Q: An arginine on one strand of ferrous iron transport protein A, from a Bacillota bacterium, faces the heavy-chain loops of an antibody Fv. What does the site around it want from a binder?

The target: MAGRSYKTEKVVSLAALSPWEKGIILRLPEDWLLVRRLAACGLLPGVEVVVQRRQPAYIIQAGAARIALDRRTAAGIMVLTGGEQ

The starting Fv: VH: EVQLVESGGGLEQPGGSLRLSCAGSGFTFSSYYMTWVRQAPGKGLEWVSSINPSGSSIYYADSVKGRFTISRDNSKNTLYLQMNSLRAEDTAVYYCAKDQGGGGYSSNLLGMDVWGQGTTVTVSS VL: DIVMTQSPLSLPVTPGEPASISCRSSQSLLYVRRVHLLDWYLQKSGQSPQLLIYLNYLRASGVPDRFSGSGSGTDFTLKISRVEAEDVGFYYCMQGYSNLFTFGQGTKLEIK

Here is the predicted structure of the unmutated complex.
Amino acid sequence: MAGRSYKTEKVVSLAALSPWEKGIILRLPEDWLLVRRLAACGLLPGVEVVVQRRQPAYIIQAGAARIALDRRTAAGIMVLTGGEQ
Amino acid sequence: EVQLVESGGGLEQPGGSLRLSCAGSGFTFSSYYMTWVRQAPGKGLEWVSSINPSGSSIYYADSVKGRFTISRDNSKNTLYLQMNSLRAEDTAVYYCAKDQGGGGYSSNLLGMDVWGQGTTVTVSS
Amino acid sequence: DIVMTQSPLSLPVTPGEPASISCRSSQSLLYVRRVHLLDWYLQKSGQSPQLLIYLNYLRASGVPDRFSGSGSGTDFTLKISRVEAEDVGFYYCMQGYSNLFTFGQGTKLEIK
């Protein structure tokens, strides 16, 4: 597909992604109750997410699901980002 | 500038105790896994202990379990290693290191990107 | 416990030539997708270790692109495409996969 770009891969917080950037989840936050809620939404290590919006809440897409996260929760999720966009 | 500075090393007798400190600056200390790694004279690197951001998950190498206690005080940006029941084989340079990943769910390390200069512990009679 | 085995343990090289260091783990380090929890560190004489490569293939900040990591499962390789004098030192692989983290024995890279 024409127009694709490449960015150096790196590990960042989900909160550091711009709209339409994607990442593969590597780590969830340490709060076990929060982890259970994220897992119930399908947010697990290995899942690819796309940030759609950062305000007023983080709206991310994981497969067919759209999930709203507050900033603190998004900051606690580490992702592998970059590569072919 | 991100920095880690160890202190508290010294000479002790077998069975003695030492407390090592590692002061962090230039980053949000409370967001990162912290690790102690040691190196005996002329030998390779040996992982000693790691602690997650909140201090709720702690891991030790078998060689130090029960004798060493890792802790952190996030209000002082400081990591600690309390070493009790010291043995000659604990003689080493002790480094603290910041793990690159933030958050604290997993026991996995994502790469120790900042290291201190090390502090020397010598255990001999 | 995951045992990490490096080879060679001593690696004399001619400046400008490539170098390759192998690291083998006693079990798979695959985490998710293409990510393996395997790092490479360099320790120069009289200095603290520094991170070169993390998660098998990602270069740490400031590391020249002549350094690369590759491999999968249990077999990993650090390559230096053209060795420079500043690359002399001890290289260690490390697994970050389990809660009992381990280093390889180290490989001494030196100019012959």

A: Every structure and outcome here comes from a model's prediction rather than an experiment. Binder residues carry H: or L: for the heavy or light chain, numbered sequentially along each. Target residues have no prefix. Each mutant is compared with the template, the best design so far.

Q: H:Ser56 grazes Glu30, while H:Tyr105 pairs backbones with Leu28 and rests against Leu28 and Val35. Is H:S56W with H:Y105L something I'd regret ordering, binding-wise?

A: Not really; predicted binding is about unchanged, so the template stays. The tryptophan finds no lasting partner, and the leucine keeps only Val35. The contacts don't explain why losing Leu28 costs so little.

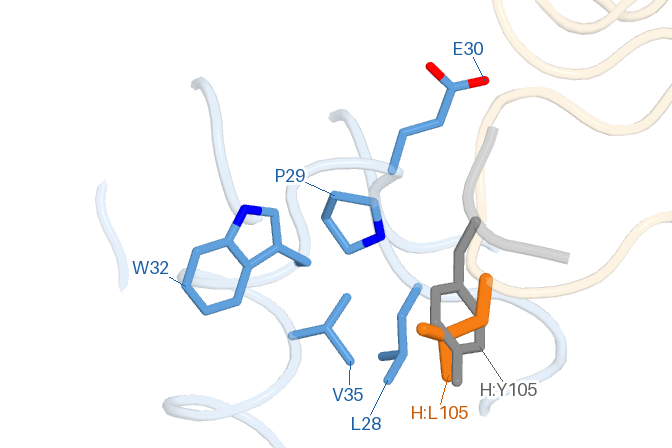
H:Y105L near Leu28, Trp32 and Val35, with the old side chain gray, the new one orange and target residues blue. Only one of the repeated predictions is pictured each time, with dashes for its possible hydrogen bonds; only those that persist from model to model count as bonds in the text.

Q: L:Leu58 lies against Glu9. What is the expected binding outcome of L:L58A?

A: Probably diminished binding. Alanine still touches Glu9, and the light chain adds contacts with Leu26 and Val11, but L:Tyr57 loses its hydrogen bond to Glu9. Leucine's bulk may keep that pair aligned.

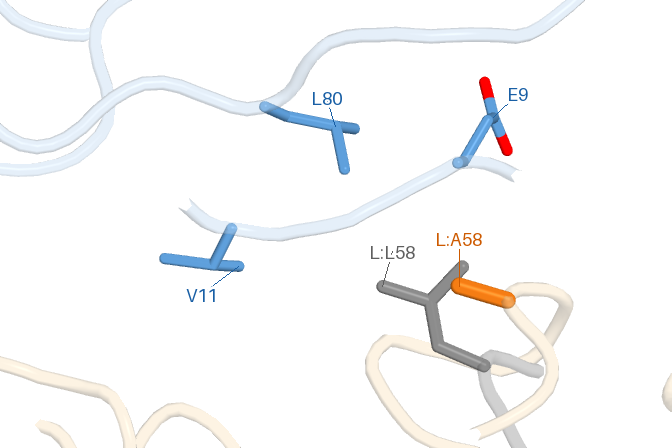
L:L58A with Glu9, Val11 and Leu80.

Q: H:Pro53 brushes Glu30, and the backbone of H:Gly102 hydrogen-bonds to Arg27. What's your verdict on H:P53S with H:G102I: a help, a hindrance, or neither?

A: A predicted help, and this becomes the template. Serine hydrogen-bonds to Glu30, isoleucine keeps the backbone bond while reaching Met78, and H:Asn108 gains a bond to Arg27. Either swap could be responsible, through polar pairing or nonpolar contact.

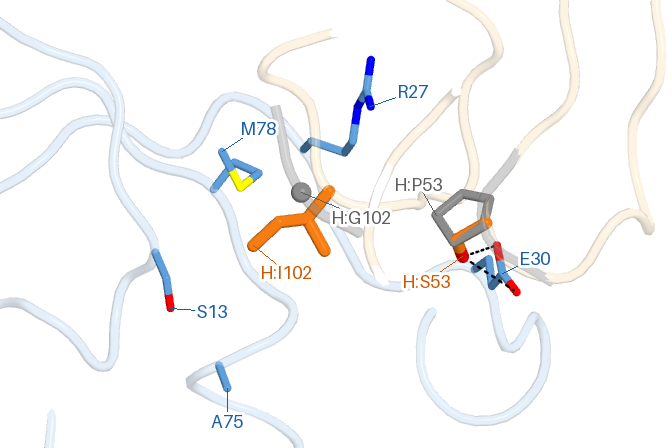
H:G102I and H:P53S with Arg27, Glu30 and Met78.

Q: So H:Ile102 now touches Arg27 and Met78. Does H:I102K tend to improve or spoil binding?

A: It seems to do neither in the model. Lysine still lies along Met78. The bonds to Arg27 from this position and H:Asn108 go, while contacts with Glu30 grow. Lysine's hydrocarbon stem probably stands in for isoleucine.

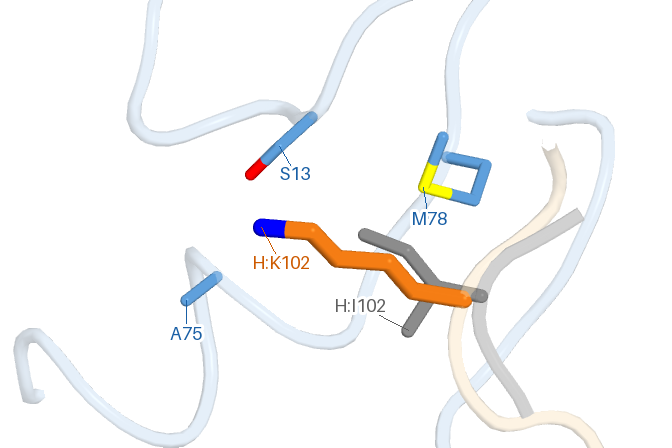
H:I102K with Ser13, Ala75 and Met78.

Q: Would H:I102G, removing that side chain beside Met78, outcompete the template?

A: No, it is predicted to lose. The backbone bond to Arg27 survives, but the Met78 contact and H:Asn108's bond to Arg27 disappear. With H:Ser53 still present, this isolates a contribution from isoleucine, probably through covering the methionine.

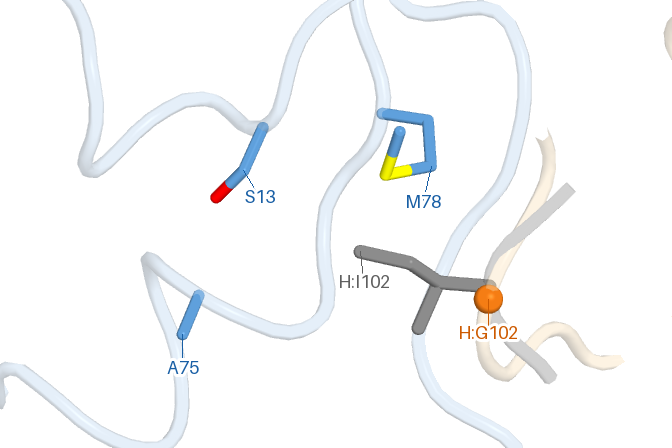
H:I102G with Ser13, Ala75 and Met78.

Q: H:Leu109 only skims Arg27. Would I regret ordering H:L109I?

A: Not really; computed binding is much the same. Isoleucine is equally peripheral, so its different branching probably matters little.

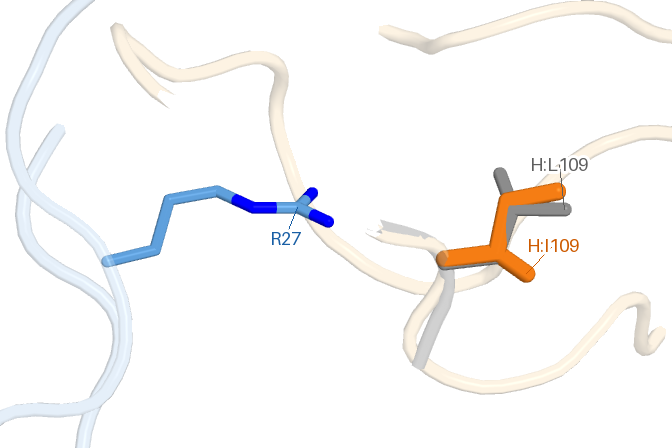
H:L109I beside Arg27.

Q: In the template, H:Gly103 makes only glancing contact with Arg27 and Glu30. What outcome is expected from H:G103S?

A: Improved binding is predicted, and the swap joins the template. Serine hydrogen-bonds to Glu30, which also gains contact with H:Asn52 and a bond from H:Ser53's backbone. A small hydroxyl seems to complete a cluster of donors around the carboxylate.

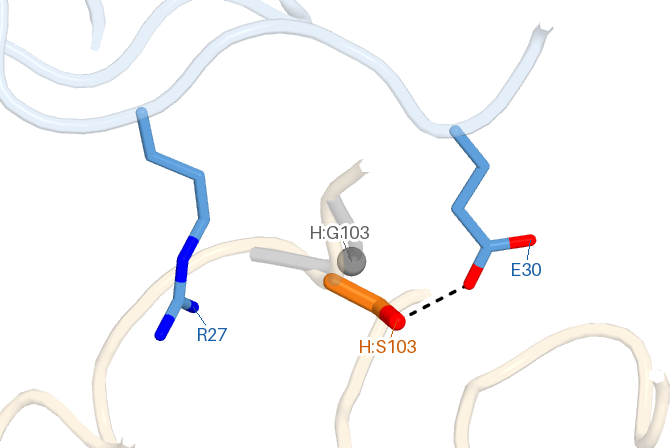
H:G103S with Arg27 and Glu30.

Q: H:Gln100 has no stable target partner, while L:Tyr57 touches and hydrogen-bonds to Glu9. Is H:Q100L with L:Y57R a help, a hindrance, or neither?

A: Neither, really, by prediction. Leucine reaches Val11 and arginine forms a salt bridge with Glu9, but L:Arg34 loses its own. One bridge may simply replace the other, and added light-chain contacts bring no evident net gain.

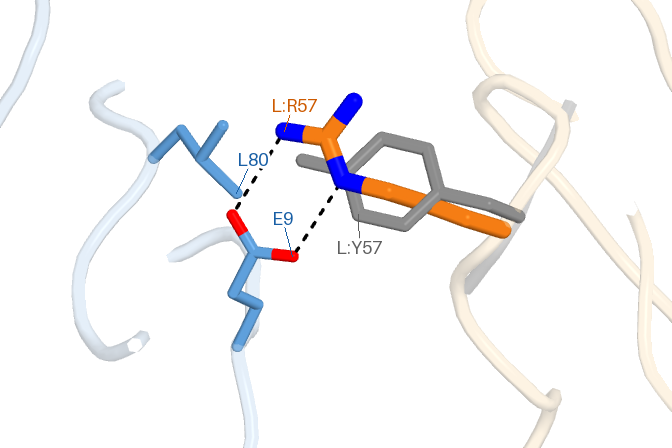
L:Y57R with Glu9 and Leu80.

Q: H:Ser53 bonds to Glu30 through both backbone and hydroxyl, and H:Ile102 meets Arg27 and Met78. Does H:S53G with H:I102K tend to improve or spoil binding?

A: It is predicted to do neither. Glycine keeps the backbone bond, and lysine keeps both partners. Glu30 loses its bond from H:Asn52 but sits more snugly against H:Ser103. The retained contacts apparently suffice.

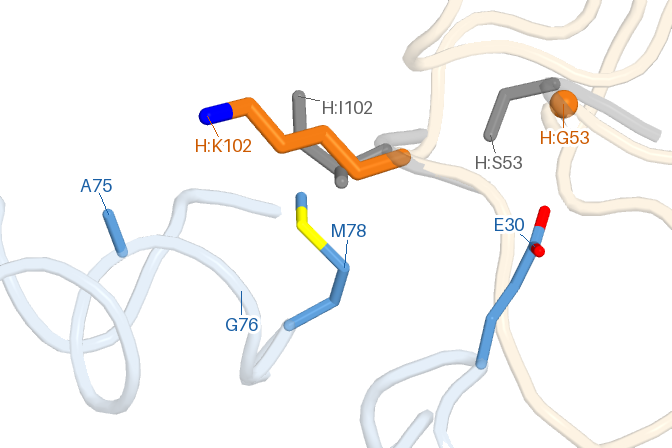
H:I102K and H:S53G with Glu30, Ala75, Gly76 and Met78.

Q: H:Ser103 bonds to Glu30, and H:Leu110 leans on Arg27. Would H:S103N with H:L110F outcompete the template?

A: No, the model expects it to lose. Asparagine meets Gly76 instead of Glu30. Phenylalanine spans Leu26, Arg27 and Met78, but H:Asp99's salt bridge to Arg27 breaks. Broader contact seems a poor trade for those polar bonds, though neither swap can be blamed alone.

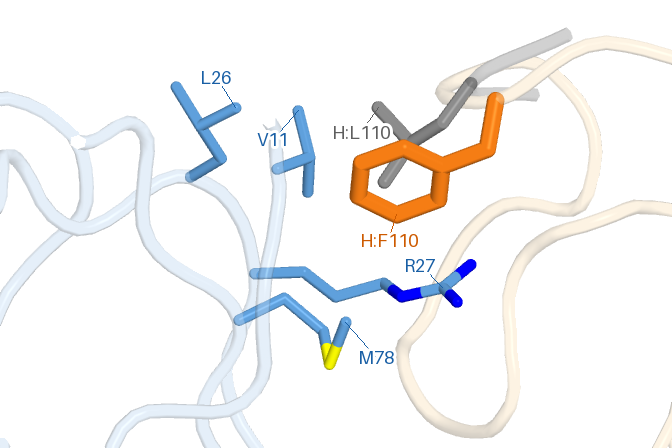
H:L110F with Val11, Leu26, Arg27 and Met78.

Q: H:Leu110 flanks Arg27, while L:Tyr31 rests on Leu26 and hydrogen-bonds to its backbone. Is H:L110Y with L:Y31E an order I'd regret?

A: Probably; predicted binding gets worse. The new tyrosine adds Leu26 and Met78, but glutamate hardly reaches Leu26, and Arg27 loses bonds from H:Asp99 and H:Asn108. Crowding the arginine, uncovering Leu26, or both could be responsible.

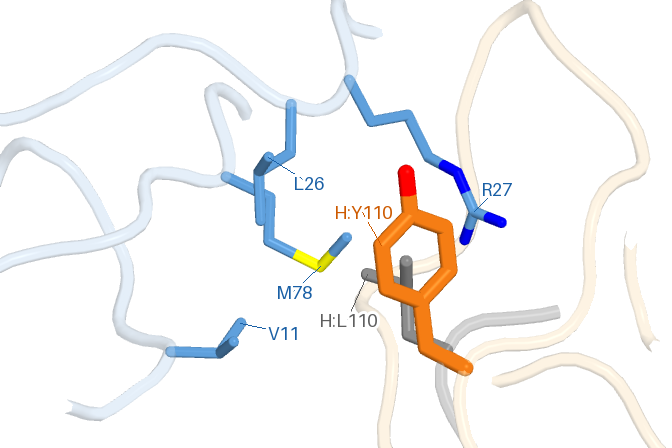
H:L110Y with Val11, Leu26, Arg27 and Met78.

Q: H:Asp99 pairs with Arg27's charge, and L:Tyr31 holds Leu26. What is the expected outcome of H:D99V with L:Y31L?

A: Probably diminished binding in the model. Valine makes no lasting contact, and leucine touches Leu26 without the hydrogen bond. The Fv shifts, with H:Ile102 meeting Val11 through Ser13 and Glu30 losing bonds. Either missing polar group may have helped fix the orientation.

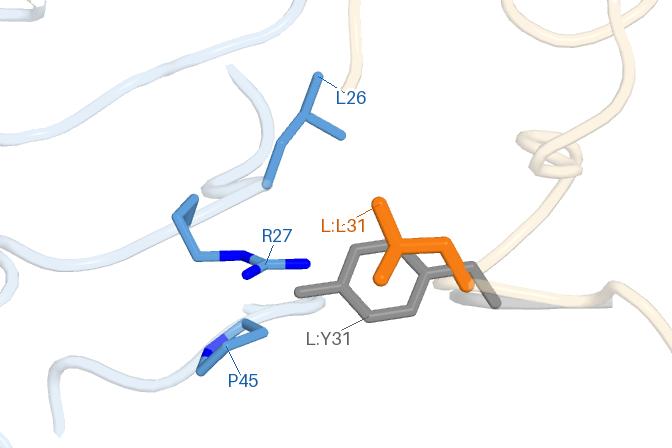
L:Y31L with Leu26, Arg27 and Pro45.

Q: What's your verdict on H:S53G alone, which removes a hydroxyl bonded to Glu30: help, hindrance, or neither?

A: Neither, as modelled. The backbone bond remains, and H:Ser103 settles against Glu30 while H:Asn52's bond goes. This hydroxyl looks dispensable in the current template.

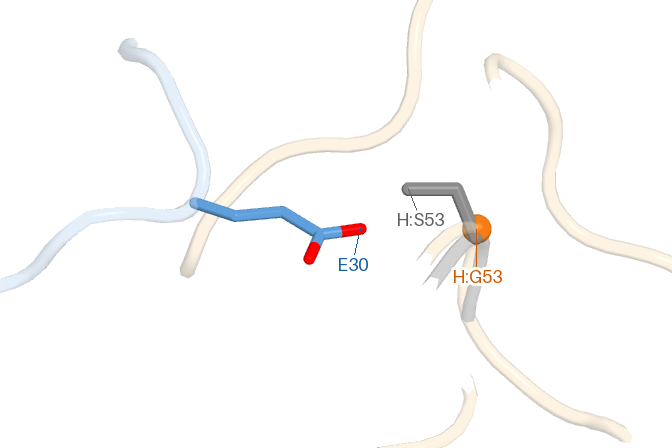
H:S53G beside Glu30.

Q: H:Gly104 lightly brushes the stretch from Arg27 to Glu30, and L:Tyr31 sits on Leu26. Does H:G104F with L:Y31W tend to improve or spoil binding?

A: It spoils predicted binding severely. Phenylalanine presses against Arg27 and Leu28, while tryptophan keeps the bond to Leu26's backbone but lies against Pro45. H:Tyr105 loses its backbone bonds with Leu28 and Pro29 and its contact with Trp32. Bulk replacing glycine may distort the loop, although tryptophan could share the blame.

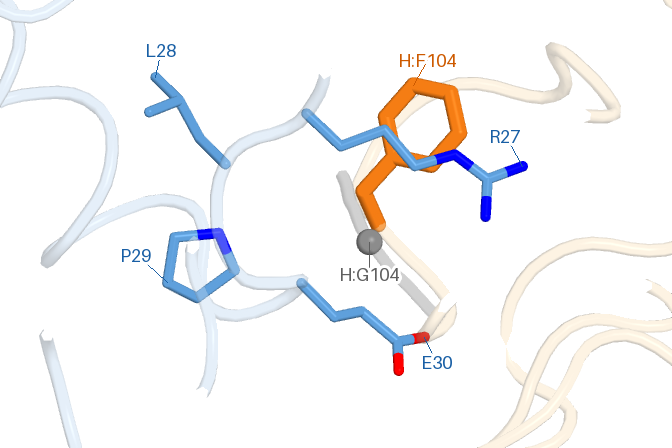
H:G104F with Arg27, Leu28, Pro29 and Glu30.

Q: H:Ser103 offers its hydroxyl to Glu30. Would H:S103I outcompete the template?

A: No, it is expected to lose. Isoleucine touches Glu30 without bonding, and H:Asn52, H:Ser53 and H:Ser54 all lose interactions there. A branched, greasy side chain probably disrupts the carboxylate's polar surroundings.

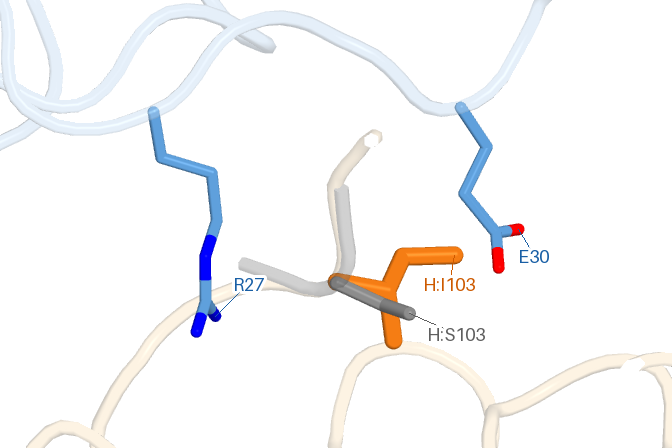
H:S103I with Arg27 and Glu30.

Q: H:Ser53 bonds to Glu30, and H:Leu109 grazes Arg27. Would I regret ordering H:S53A with H:L109I?

A: Not really; modelled binding holds about level. Alanine retains the backbone bond, H:Ser103 nestles against Glu30, and isoleucine remains at the fringe. Both swaps seem to spare what matters.

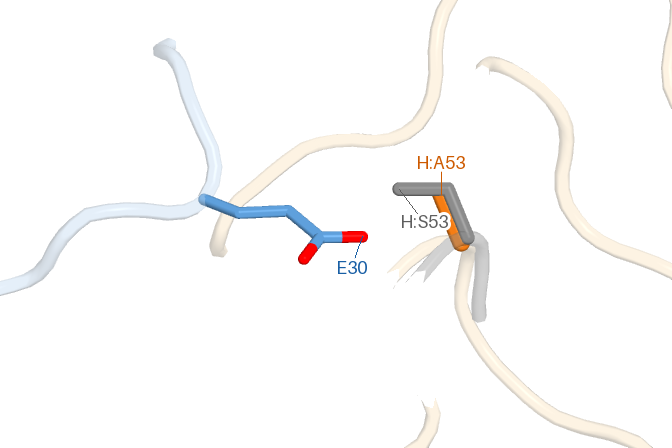
H:S53A beside Glu30.

Q: L:Tyr54, in the framework, rests against Val11. What binding outcome should I expect from L:Y54E?

A: Diminished binding is predicted. Glutamate finds no stable partner, and other contacts hold. The likely cost is losing an aromatic cover for nonpolar Val11, which a carboxylate cannot supply.

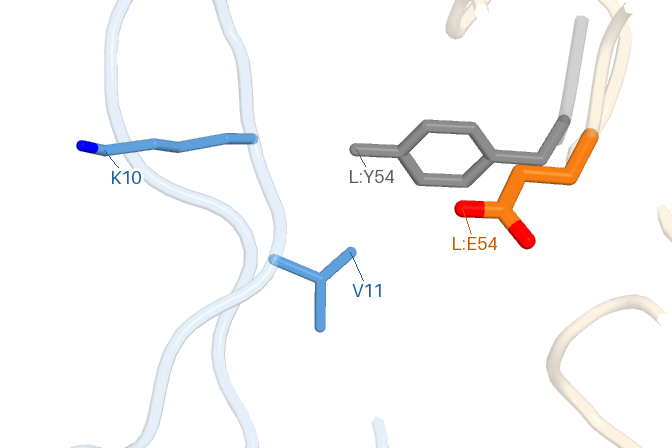
L:Y54E with Lys10 and Val11.

Q: Is H:S53A by itself, at that serine bonded to Glu30, a help, a hindrance, or neither?

A: Neither, the prediction says. The backbone bond persists, H:Ser103 lies against Glu30, and H:Leu110 reaches Met78. As with glycine, the main chain appears to do the useful work.

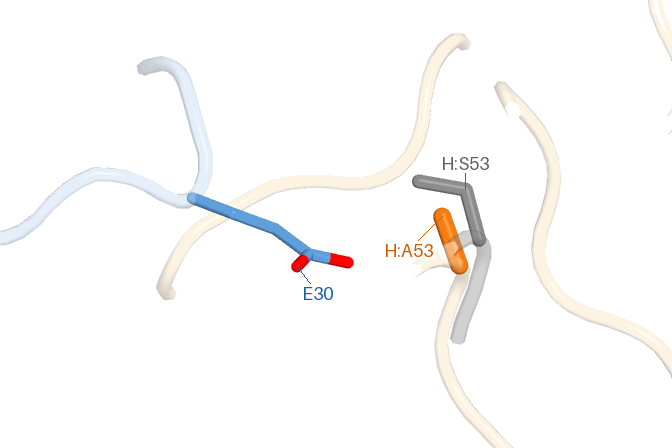
H:S53A with the target's Glu30.

Q: Which design comes out best overall?

A: The template carrying H:P53S, H:G102I and H:G103S. It is predicted to bind far better than the start, with a confidently modelled interface.

Its sequence: VH: EVQLVESGGGLEQPGGSLRLSCAGSGFTFSSYYMTWVRQAPGKGLEWVSSINSSGSSIYYADSVKGRFTISRDNSKNTLYLQMNSLRAEDTAVYYCAKDQGISGYSSNLLGMDVWGQGTTVTVSS VL: DIVMTQSPLSLPVTPGEPASISCRSSQSLLYVRRVHLLDWYLQKSGQSPQLLIYLNYLRASGVPDRFSGSGSGTDFTLKISRVEAEDVGFYYCMQGYSNLFTFGQGTKLEIK

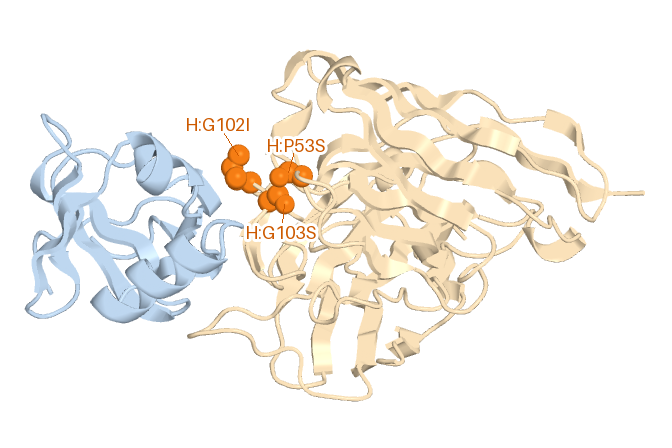
The final complex, with the target pale blue, the binder pale orange and side chains that differ from the start as orange spheres.

Q: So what does this target want from a binder?

A: The predictions favor polar partners for Arg27 and Glu30, with nonpolar contact alongside. Arg27 takes a salt bridge from H:Asp99, hydrogen bonds from H:Asn108 and the backbone at H:102, and cover from H:Leu110. Glu30 takes donors from H:Asn52 through H:Ser54 and a small hydroxyl at H:103, where serine beats glycine and isoleucine. Serine, alanine and glycine all serve at H:53, whereas H:102 needs enough hydrocarbon to reach Met78, from isoleucine or lysine.

On the light chain, they favor keeping L:Tyr54 on Val11 and L:Leu58 beside Glu9, and disfavor making the former acidic or shortening the latter. Less certainly, since the evidence comes from paired swaps, they argue against replacing H:Asp99 or L:Tyr31 and against aromatic rings at H:104 or H:110. Extra contact does not appear to pay when it displaces the bonds along Arg27 to Glu30.